Designing an antibody against histone acetyltransferase GCN5 from Eurotiomycetidae

Target sequence: MDELARAPRHGPHFNELRRFLNQIQNHKQAWTFLSPVNKDEVPDYYNVITSPMDLSAMEQRLGQDSYTAPKDLVANLTLIFSNCRPYNDATTVYAKCANKLEKYMWSLIKEIPEWFDLLEE

Starting antibody Fv, numbered sequentially along each chain: VH: QVQLVQSGAEVKKPGSSVKVSCRASGGTFSKSSISWVRQAPGQGLEWMGGISVSKDRTHYAQKFQGRVTITADASTSTAYMELSSLRSEDTAVYYCARLADPDDDDDDKLITGFPYWGQGTLVTVSS VL: AIRMTQSPSSVSASVGDRVTITCRASQSIFPVLAWYQQKPGKAPKLLIYSASNLQSGVPSRFSGSGSGTDFTLTISSLQPEDFATYYCQQDLRQYYTFGPGTKVDIK

Predicted complex (target, then binder):
């Protein structure tokens, strides 16, 4: 792509966050989080989950420069995982996927020295 | 191993209710998910609803919403399905079924579906 | 709720035949599709979970495949004990739907 033909359109963290989000989206356990839950097929979902989040919404927010720092993107990922547990039993594949993907997210963050502040708990 | 034992056959009049029990042994009942599936004579399987015991949350098929009540008693490891306003079309074998317990150590195998089934309870609705 | 169809509704086959049963969902459900076998008077038995994983104790002649909306159950060499009705089943966040069933009869 010819970068000299285009003005920059994104904030200072965009390329770093895009790369990180792509790694999450490409994980084999991400499939259930790629798009919003269909309320016609899961009629009580949005009665339980009042702050829904999914990876497609995060991709849109990233493209709109809504994430000013890595912590804001990680907060939305954490919201995806925390939304999963009140609705889904531990026996469900959805809860299992959330656990595996969250573990993977932290493993990626451990390899990014600039993000080590996020590891403080 | 997980076993599900259901209450015995029942004969009911139209307009009455039936409550079928499903006693679980093995596994951890308080963290289990129990569903109810019925089968009318010569017909296919029909999911009615289920309960997440740990969440104390029920899910019902739209067809049965308002007529079916599913409960669980963790102290006796027993789930119940009550169907009200019975009609002749409700004549069926009623099964309870259970999801596999969580597999914390299996990263590659995500067990889905119902590996455990009760023996079935015939409910006959006749005038 | 997701609509499930199965084809064929019935099949007549001989021992040793390869039998293929298809299941179609009204929207994408991969990988949360299961297959069950049911014989008259008995509870269903789980054969395949997550579209392609063989349940413990199920013979290797059974296999599942598919993704998105289209799934297949294959019996590579039909045995006498395989004459039964086969159901697919979807799981969408603790809401379940069974397909209408496919009866496999002796020819």
């Amino acid at each position: 792509m010819d970068e000299l033909a285009r003005a920059p359109r994104h904030g200072p963290h965009f390329n770093e966050l895009r790369r990180f989000l792509n790694q999450i989206q490409n994980h084999k356990q991400a499939w259930t989080f790629l798009s919003p839950v269909n309320k016609d097929e899961v009629p009580d979902y949005y009665n339980v989950i009042t702050s829904p989040m999914d990876l497609s919404a995060m991709e849109q927010r990233l493209g709109q420069d809504s994430y000013t720092a890595p912590k804001d993107l990680v907060a939305n990922l954490t919201l995806i995982f925390s939304n999963c547990r009140p609705y889904n039993d531990a026996t469900t594949v959805y809860a299992k996927c959330a656990n595996k993907l969250e573990k993977y997210m932290w493993s990626l963050i451990k390899e990014i020295p600039e993000w080590f502040d996020l590891l403080e708990e | 191993q997980v076993q599900l034992v259901q209450s015995g056959a029942e004969v009911k009049k139209p307009g009455s209710s039936v409550k079928v029990s499903c006693r679980a042994s093995g596994g951890t009942f308080s963290k289990s998910s129990i569903s109810w599936v019925r089968q009318a004579p010569g017909q296919g399987l029909e999911w009615m609803g289920g309960i997440s015991v740990s969440k104390d949350r029920t899910h019902y098929a739209q067809k049965f919403q308002g007529r079916v009540t599913i409960t669980a008693d963790a102290s006796t490891s027993t789930a119940y399905m009550e169907l009200s306003s019975l009609r002749s079309e409700d004549t069926a074998v009623y099964y309870c079924a259970r999801l596999a317990d969580p597999d914390d150590d299996d990263d590659d195998k995500l067990i889905t579906g119902f590996p455990y089934w009760g023996q079935g309870t015939l409910v006959t609705v006749s005038s | 709720a997701i609509r499930m169809t199965q084809s064929p509704s019935s099949v007549s086959a001989s021992v040793g035949d390869r039998v293929t049963i298809t299941c179609r969902a009204s929207q994408s459900i991969f990988p949360v599709l299961a297959w069950y076998q049911q014989k008259p008077g008995k509870a269903p038995k789980l054969l395949i979970y997550s579209a392609s994983n063989l349940q413990s104790g199920v013979p290797s002649r059974f296999s599942g495949s598919g993704s998105g909306t289209d799934f297949t159950l294959t019996i590579s060499s039909l045995q006498p004990e395989d004459f039964a009705t086969y159901y697919c089943q979807q799981d969408l966040r603790q809401y379940y739907t069974f397909g209408p069933g496919t009866k496999v009869d002796i020819k």

All structures and binding changes here are computer predictions of each variant's interface, not measurements.

Round 1. Problem: Heavy-chain Lys55 in CDR-H2 hydrogen-bonds to the backbone of target Arg85 and rests on Pro86. What does p.Lys55Leu do? Solution: The modelled interface improves, and this variant becomes the template for further substitutions. Leu55 lies against target Asn88 and Asp89, while heavy-chain Ser54 loses its hydrogen bond to Asp89. A compact hydrophobic side chain probably fits this loop better than a flexible, charged one.

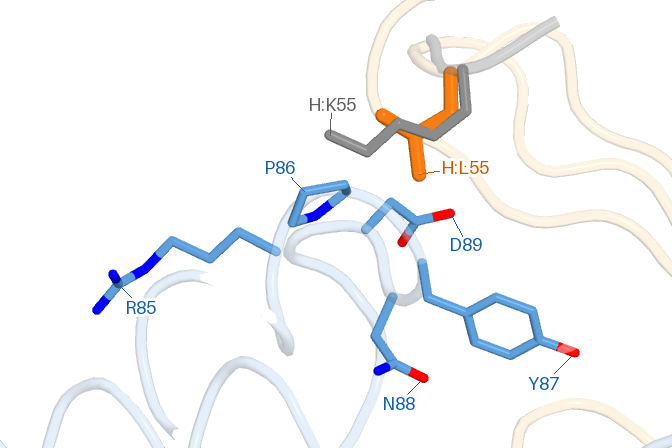
Heavy-chain p.Lys55Leu beside target Arg85 to Asp89, with the old side chain gray, the new one orange and target residues blue. Each close-up shows one of several predicted models, with close polar atoms joined by dashes; the text goes by what most predictions agree on, which may be fewer bonds.

Round 2. Problem: Heavy-chain Leu55 contacts target Asn88 and Asp89, and light-chain Pro31 in CDR-L1 meets target Trp31. How does heavy-chain p.Leu55Tyr/light-chain p.Pro31Val fare? Solution: The pair is predicted to impair binding, so the template stays. Tyr55 keeps leucine's partners and adds target Arg85 and Pro86, but Val31 has no stable contact. Losing proline's ring against tryptophan may outweigh that gain, although neither substitution is isolated.

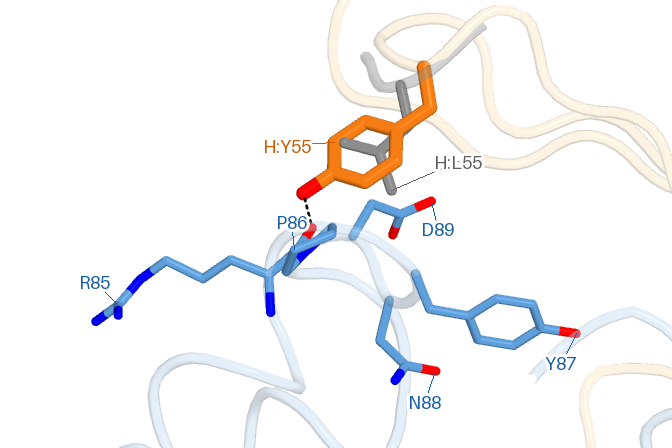
Heavy-chain p.Leu55Tyr beside target Arg85 to Asp89.

Round 3. Problem: In CDR-H2, heavy-chain Ser54 grazes target Asp89, while heavy-chain Arg57 touches target Val48 and hydrogen-bonds to the Pro86 backbone. What follows from p.Ser54Thr/p.Arg57His? Solution: The modelled interface deteriorates sharply, and both are discarded. The antibody cannot be placed reliably, so contacts offer no explanation. Histidine's shorter reach or threonine's branching could be responsible.

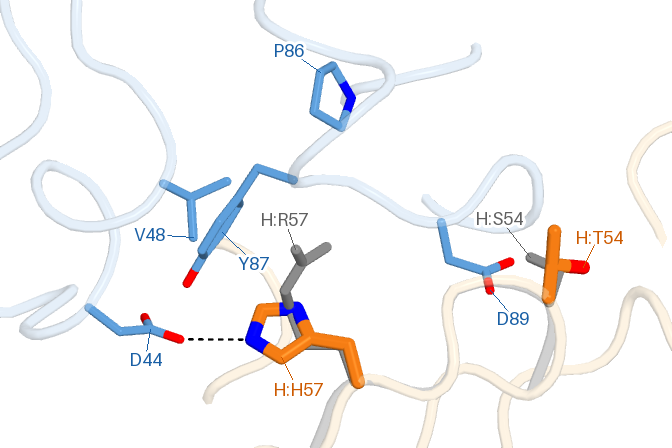
Heavy-chain p.Ser54Thr/p.Arg57His with target Asp44, Val48, Pro86, Tyr87 and Asp89.

Round 4. Problem: Heavy-chain Arg57 contacts target Val48 and Pro86. In CDR-L3, the light-chain Asp91 backbone hydrogen-bonds to target Tyr94, and light-chain Leu92 touches target Glu41 and Val42. What about heavy-chain p.Arg57Tyr/light-chain p.Asp91Glu/p.Leu92Ile? Solution: Predicted binding improves, and all three enter the template. Tyr57 hydrogen-bonds to target Asp44 and lies against Val48 and Tyr87. Glu91 bonds to and packs against target Tyr94, while Ile92 retains only Glu41. Tyrosine's ring and hydroxyl plausibly suit a partly hydrophobic, partly acidic patch, but the credit is shared.

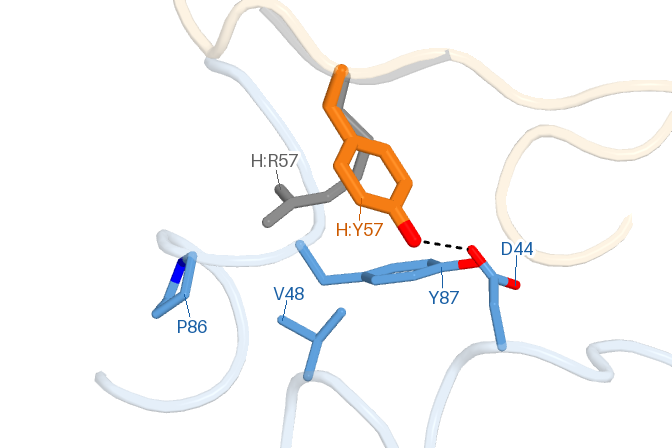
Heavy-chain p.Arg57Tyr with target Asp44, Val48, Pro86 and Tyr87.

Round 5. Problem: Heavy-chain Tyr57 engages target Asp44, Val48 and Tyr87, and light-chain Phe30 in CDR-L1 brushes target Trp31. What results from heavy-chain p.Tyr57Arg/light-chain p.Phe30Pro? Solution: The modelled interface deteriorates, leaving the template unchanged. Pro30 settles against target Trp31. Arg57 keeps Val48 and Tyr87 and bonds to the Pro86 backbone, but misses Asp44. That loss may matter, though the proline could also contribute.

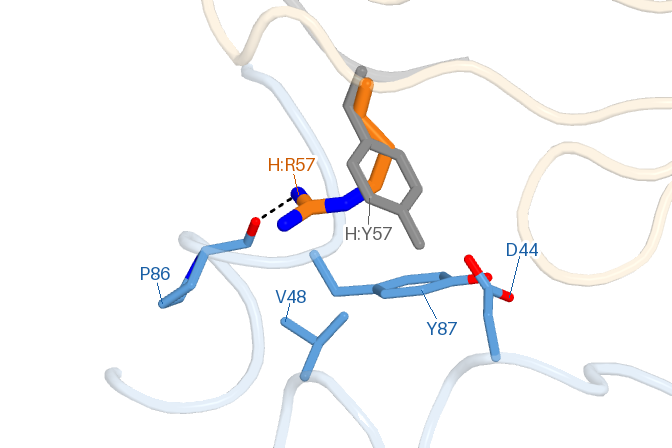
Heavy-chain p.Tyr57Arg with target Asp44, Val48, Pro86 and Tyr87.

Round 6. Problem: The backbone of heavy-chain Asp107 in CDR-H3 hydrogen-bonds to target Lys100. Light-chain Tyr95 in CDR-L3 covers target Val42, Pro43 and Asp44, hydrogen-bonding to the last. How does heavy-chain p.Asp107Asn/light-chain p.Tyr95Met perform? Solution: It is predicted to impair binding severely and is dropped. Asn107 preserves the backbone bond, whereas Met95 finds no lasting partner. The missing ring and hydroxyl are the likelier cause, although a negative charge also disappears.

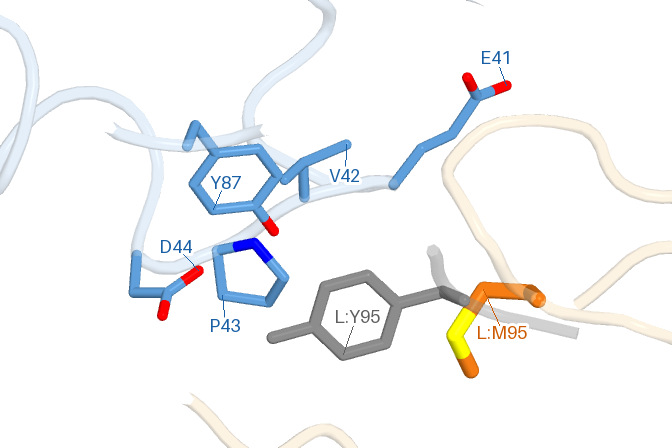
Light-chain p.Tyr95Met with target Glu41 to Asp44 and Tyr87.

Round 7. Problem: Light-chain Ile92 touches target Glu41. Light-chain Arg93 hydrogen-bonds to target Thr32, lies against Val37, Val42 and Tyr94, and bonds to that tyrosine through its own backbone. What does p.Ile92Asp/p.Arg93Phe do? Solution: The modelled interface improves, giving a new template. Phe93 gives up Thr32 but keeps the other contacts, and Asp92 only skims the target. Elsewhere, heavy-chain Ser33 gains hydrogen bonds to target Asp89 and Thr91. An aromatic ring probably suits the valine-lined site better than a charged group, though the pair is not separated.

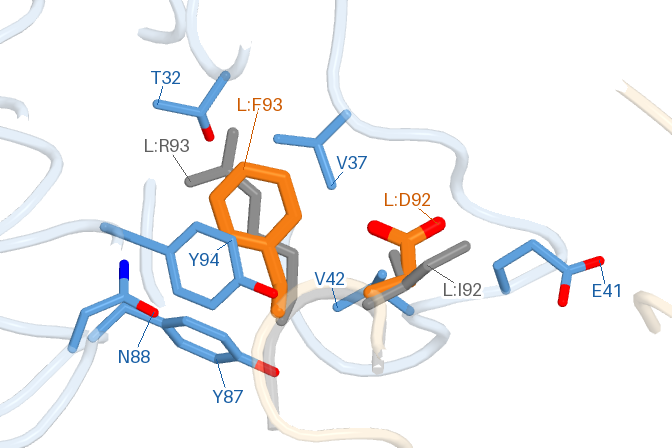
Light-chain p.Ile92Asp/p.Arg93Phe with target residues including Thr32, Val37, Glu41, Val42 and Tyr94.

Round 8. Problem: Heavy-chain Ala100 in CDR-H3 has only glancing contact with target Thr91. What comes of p.Ala100Ile? Solution: Predicted binding is essentially unchanged, and the template keeps alanine. Ile100 makes no consistent contact. Heavy-chain Asp101 gains a salt bridge to target Lys96, while heavy-chain Leu99 and Pro102 leave target Thr91, so gains and losses may cancel.

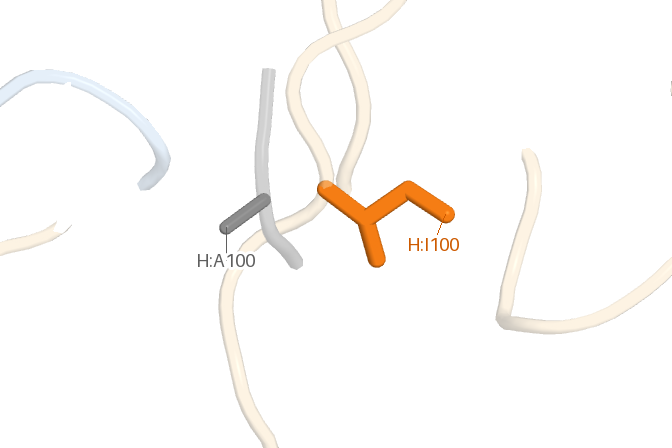
Heavy-chain p.Ala100Ile, with no target residue near enough to draw.

Round 9. Problem: Heavy-chain Tyr57 contacts target Asp44, Val48 and Tyr87, and light-chain Pro31 rests on target Trp31. How does heavy-chain p.Tyr57Arg/light-chain p.Pro31Gly compare? Solution: The modelled interface deteriorates, and neither is kept. Arg57 again misses target Asp44, and Gly31 lets go of Trp31. Neighbouring light-chain Phe30 and Val32 also lose contacts, perhaps because glycine loosens CDR-L1. Either substitution could be responsible.

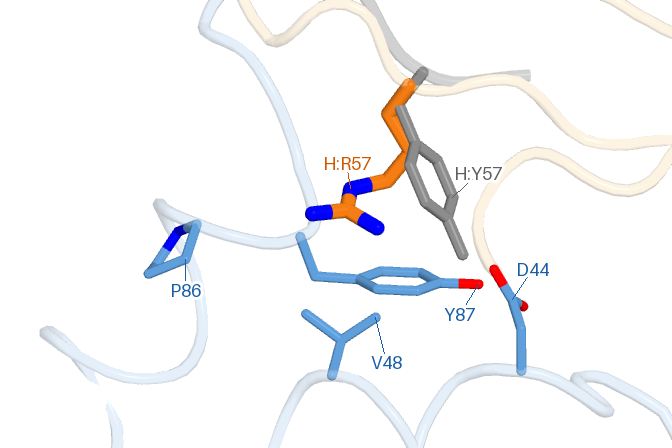
Heavy-chain p.Tyr57Arg with target Asp44, Val48, Pro86 and Tyr87.

Round 10. Problem: Heavy-chain Leu99 in CDR-H3 sits against target Thr91. What is the effect of p.Leu99Ile? Solution: The modelled interface holds about level, and leucine stays. Ile99 touches the same threonine, suggesting that either hydrophobic isomer serves here.

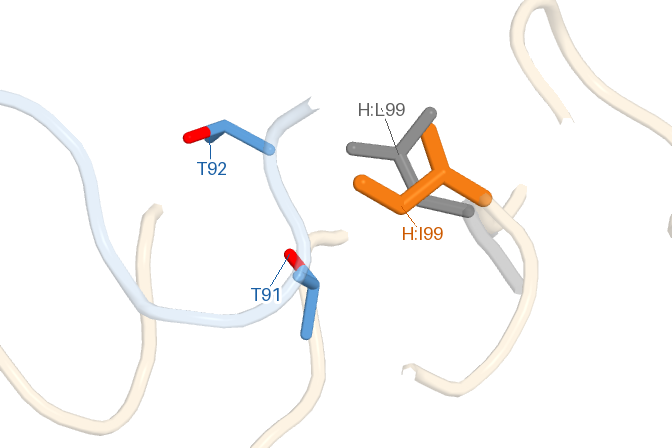
Heavy-chain p.Leu99Ile with target Thr91 and Thr92.

Round 11. Problem: Light-chain Pro31 lies against target Trp31. What happens with p.Pro31Arg alone? Solution: This substitution is predicted to impair binding and is set aside. Like valine and glycine, arginine fails to hold the tryptophan, and heavy-chain Ser33 also loses its hydrogen bonds to the target. Proline probably supplies both a ring to pack against the indole and a stiffer loop.

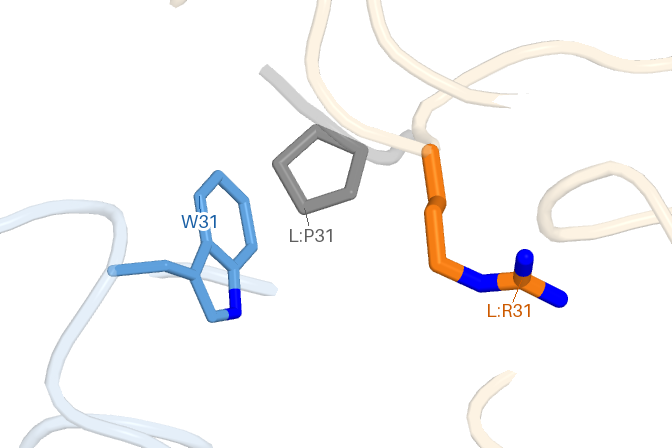
Light-chain p.Pro31Arg with target Trp31.

Round 12. Problem: Heavy-chain Asp101 and Asp108 in CDR-H3 lightly touch target Lys96 and Lys28, respectively. Light-chain Tyr95 covers target Val42 to Asp44 and hydrogen-bonds to Asp44. What about heavy-chain p.Asp101Tyr/p.Asp108Trp/light-chain p.Tyr95Phe? Solution: The modelled interface deteriorates greatly, so the template stands. Tyr101 remains marginal, and the Trp108 backbone bonds to target Lys28. Phe95 keeps the packing but cannot hydrogen-bond to Asp44. As in round 6, the hydroxyl may be important, but replacing acids near lysines could also be costly.

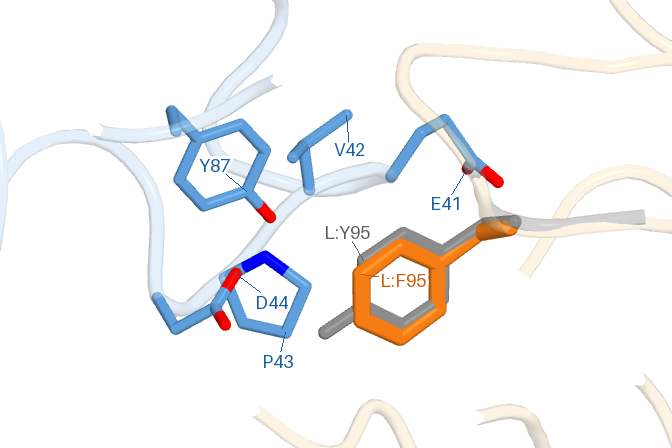
Light-chain p.Tyr95Phe with target Glu41 to Asp44 and Tyr87.

Round 13. Problem: Heavy-chain Asp105 in CDR-H3 packs against target Lys96 and forms a salt bridge with it. What does p.Asp105Met do? Solution: Predicted binding weakens, and aspartate is retained. Met105 still touches the lysine but cannot pair with its charge, which suggests that the salt bridge matters beyond the packing.

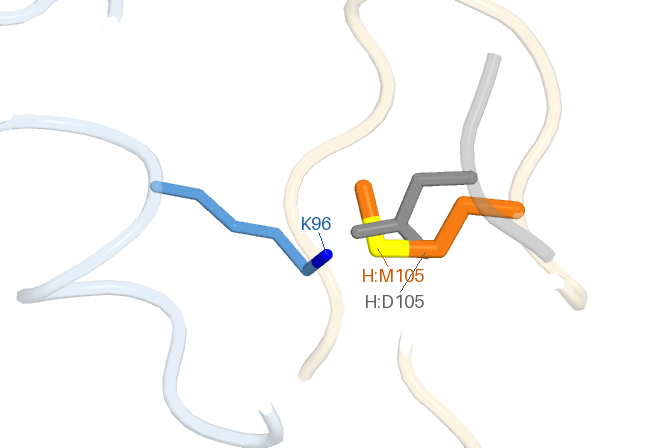
Heavy-chain p.Asp105Met with target Lys96.

Round 14. Problem: Heavy-chain Asp107 makes a salt bridge and a backbone hydrogen bond to target Lys100, and heavy-chain Leu110 lies on target Val93, Lys96 and Lys100. Light-chain Phe30 contacts target Trp31, Thr32 and Tyr94. How does heavy-chain p.Asp107Gln/p.Leu110Gln/light-chain p.Phe30Thr fare? Solution: The combination is predicted to impair binding and is not adopted. Gln107 keeps the backbone bond without the salt bridge. Gln110 stays on target Val93 and bonds to Gln29 but leaves both lysines, and Thr30 reaches only Trp31. Lost charge pairing and reduced hydrophobic coverage may both contribute.

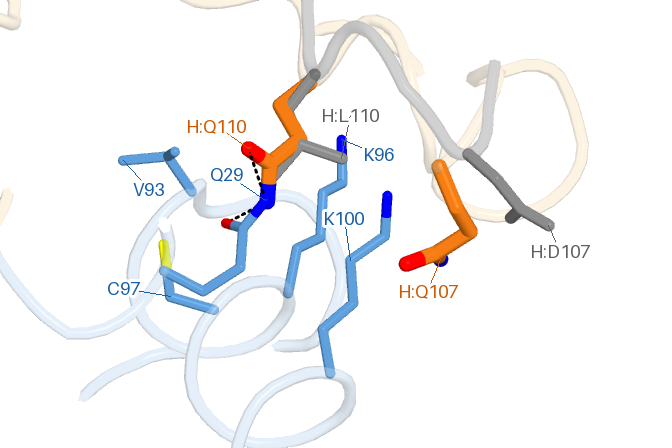
Heavy-chain p.Asp107Gln/p.Leu110Gln with target Gln29, Val93, Lys96, Cys97 and Lys100.

The best design is the template from round 7, carrying heavy-chain p.Lys55Leu/p.Arg57Tyr and light-chain p.Asp91Glu/p.Leu92Asp/p.Arg93Phe relative to the start. Its interface is confidently modelled, and it is predicted to bind far better than the starting antibody.

Final sequence: VH: QVQLVQSGAEVKKPGSSVKVSCRASGGTFSKSSISWVRQAPGQGLEWMGGISVSLDYTHYAQKFQGRVTITADASTSTAYMELSSLRSEDTAVYYCARLADPDDDDDDKLITGFPYWGQGTLVTVSS VL: AIRMTQSPSSVSASVGDRVTITCRASQSIFPVLAWYQQKPGKAPKLLIYSASNLQSGVPSRFSGSGSGTDFTLTISSLQPEDFATYYCQQEDFQYYTFGPGTKVDIK

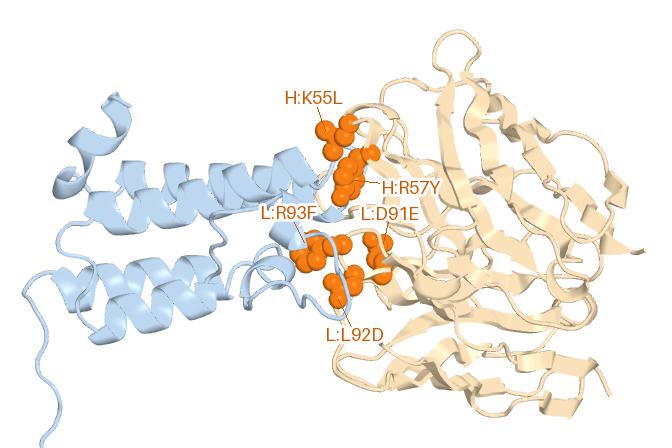
The final complex, with the target pale blue, the antibody pale orange and side chains that differ from the start as orange spheres.

Against this target, the predictions favor leucine at heavy-chain 55 beside target Asn88 and Asp89, proline at light-chain 31 against target Trp31, and an acid at heavy-chain 105 facing target Lys96. Single substitutions support each of these, and show that heavy-chain 99 accepts leucine or isoleucine against target Thr91.

Combined substitutions give less certain support to tyrosines at heavy-chain 57 and light-chain 95, both hydrogen-bonding to target Asp44, and to phenylalanine at light-chain 93 among target Val37, Val42 and Tyr94. They also point to an acid at heavy-chain 107 for target Lys100, and to hydrophobic bulk at heavy-chain 110 and light-chain 30. Extra bulk at heavy-chain 100 brings no predicted gain. The predictions favor designs that avoid replacing light-chain Pro31, removing the hydroxyls that reach target Asp44, or neutralizing the CDR-H3 acids that face the target's lysines.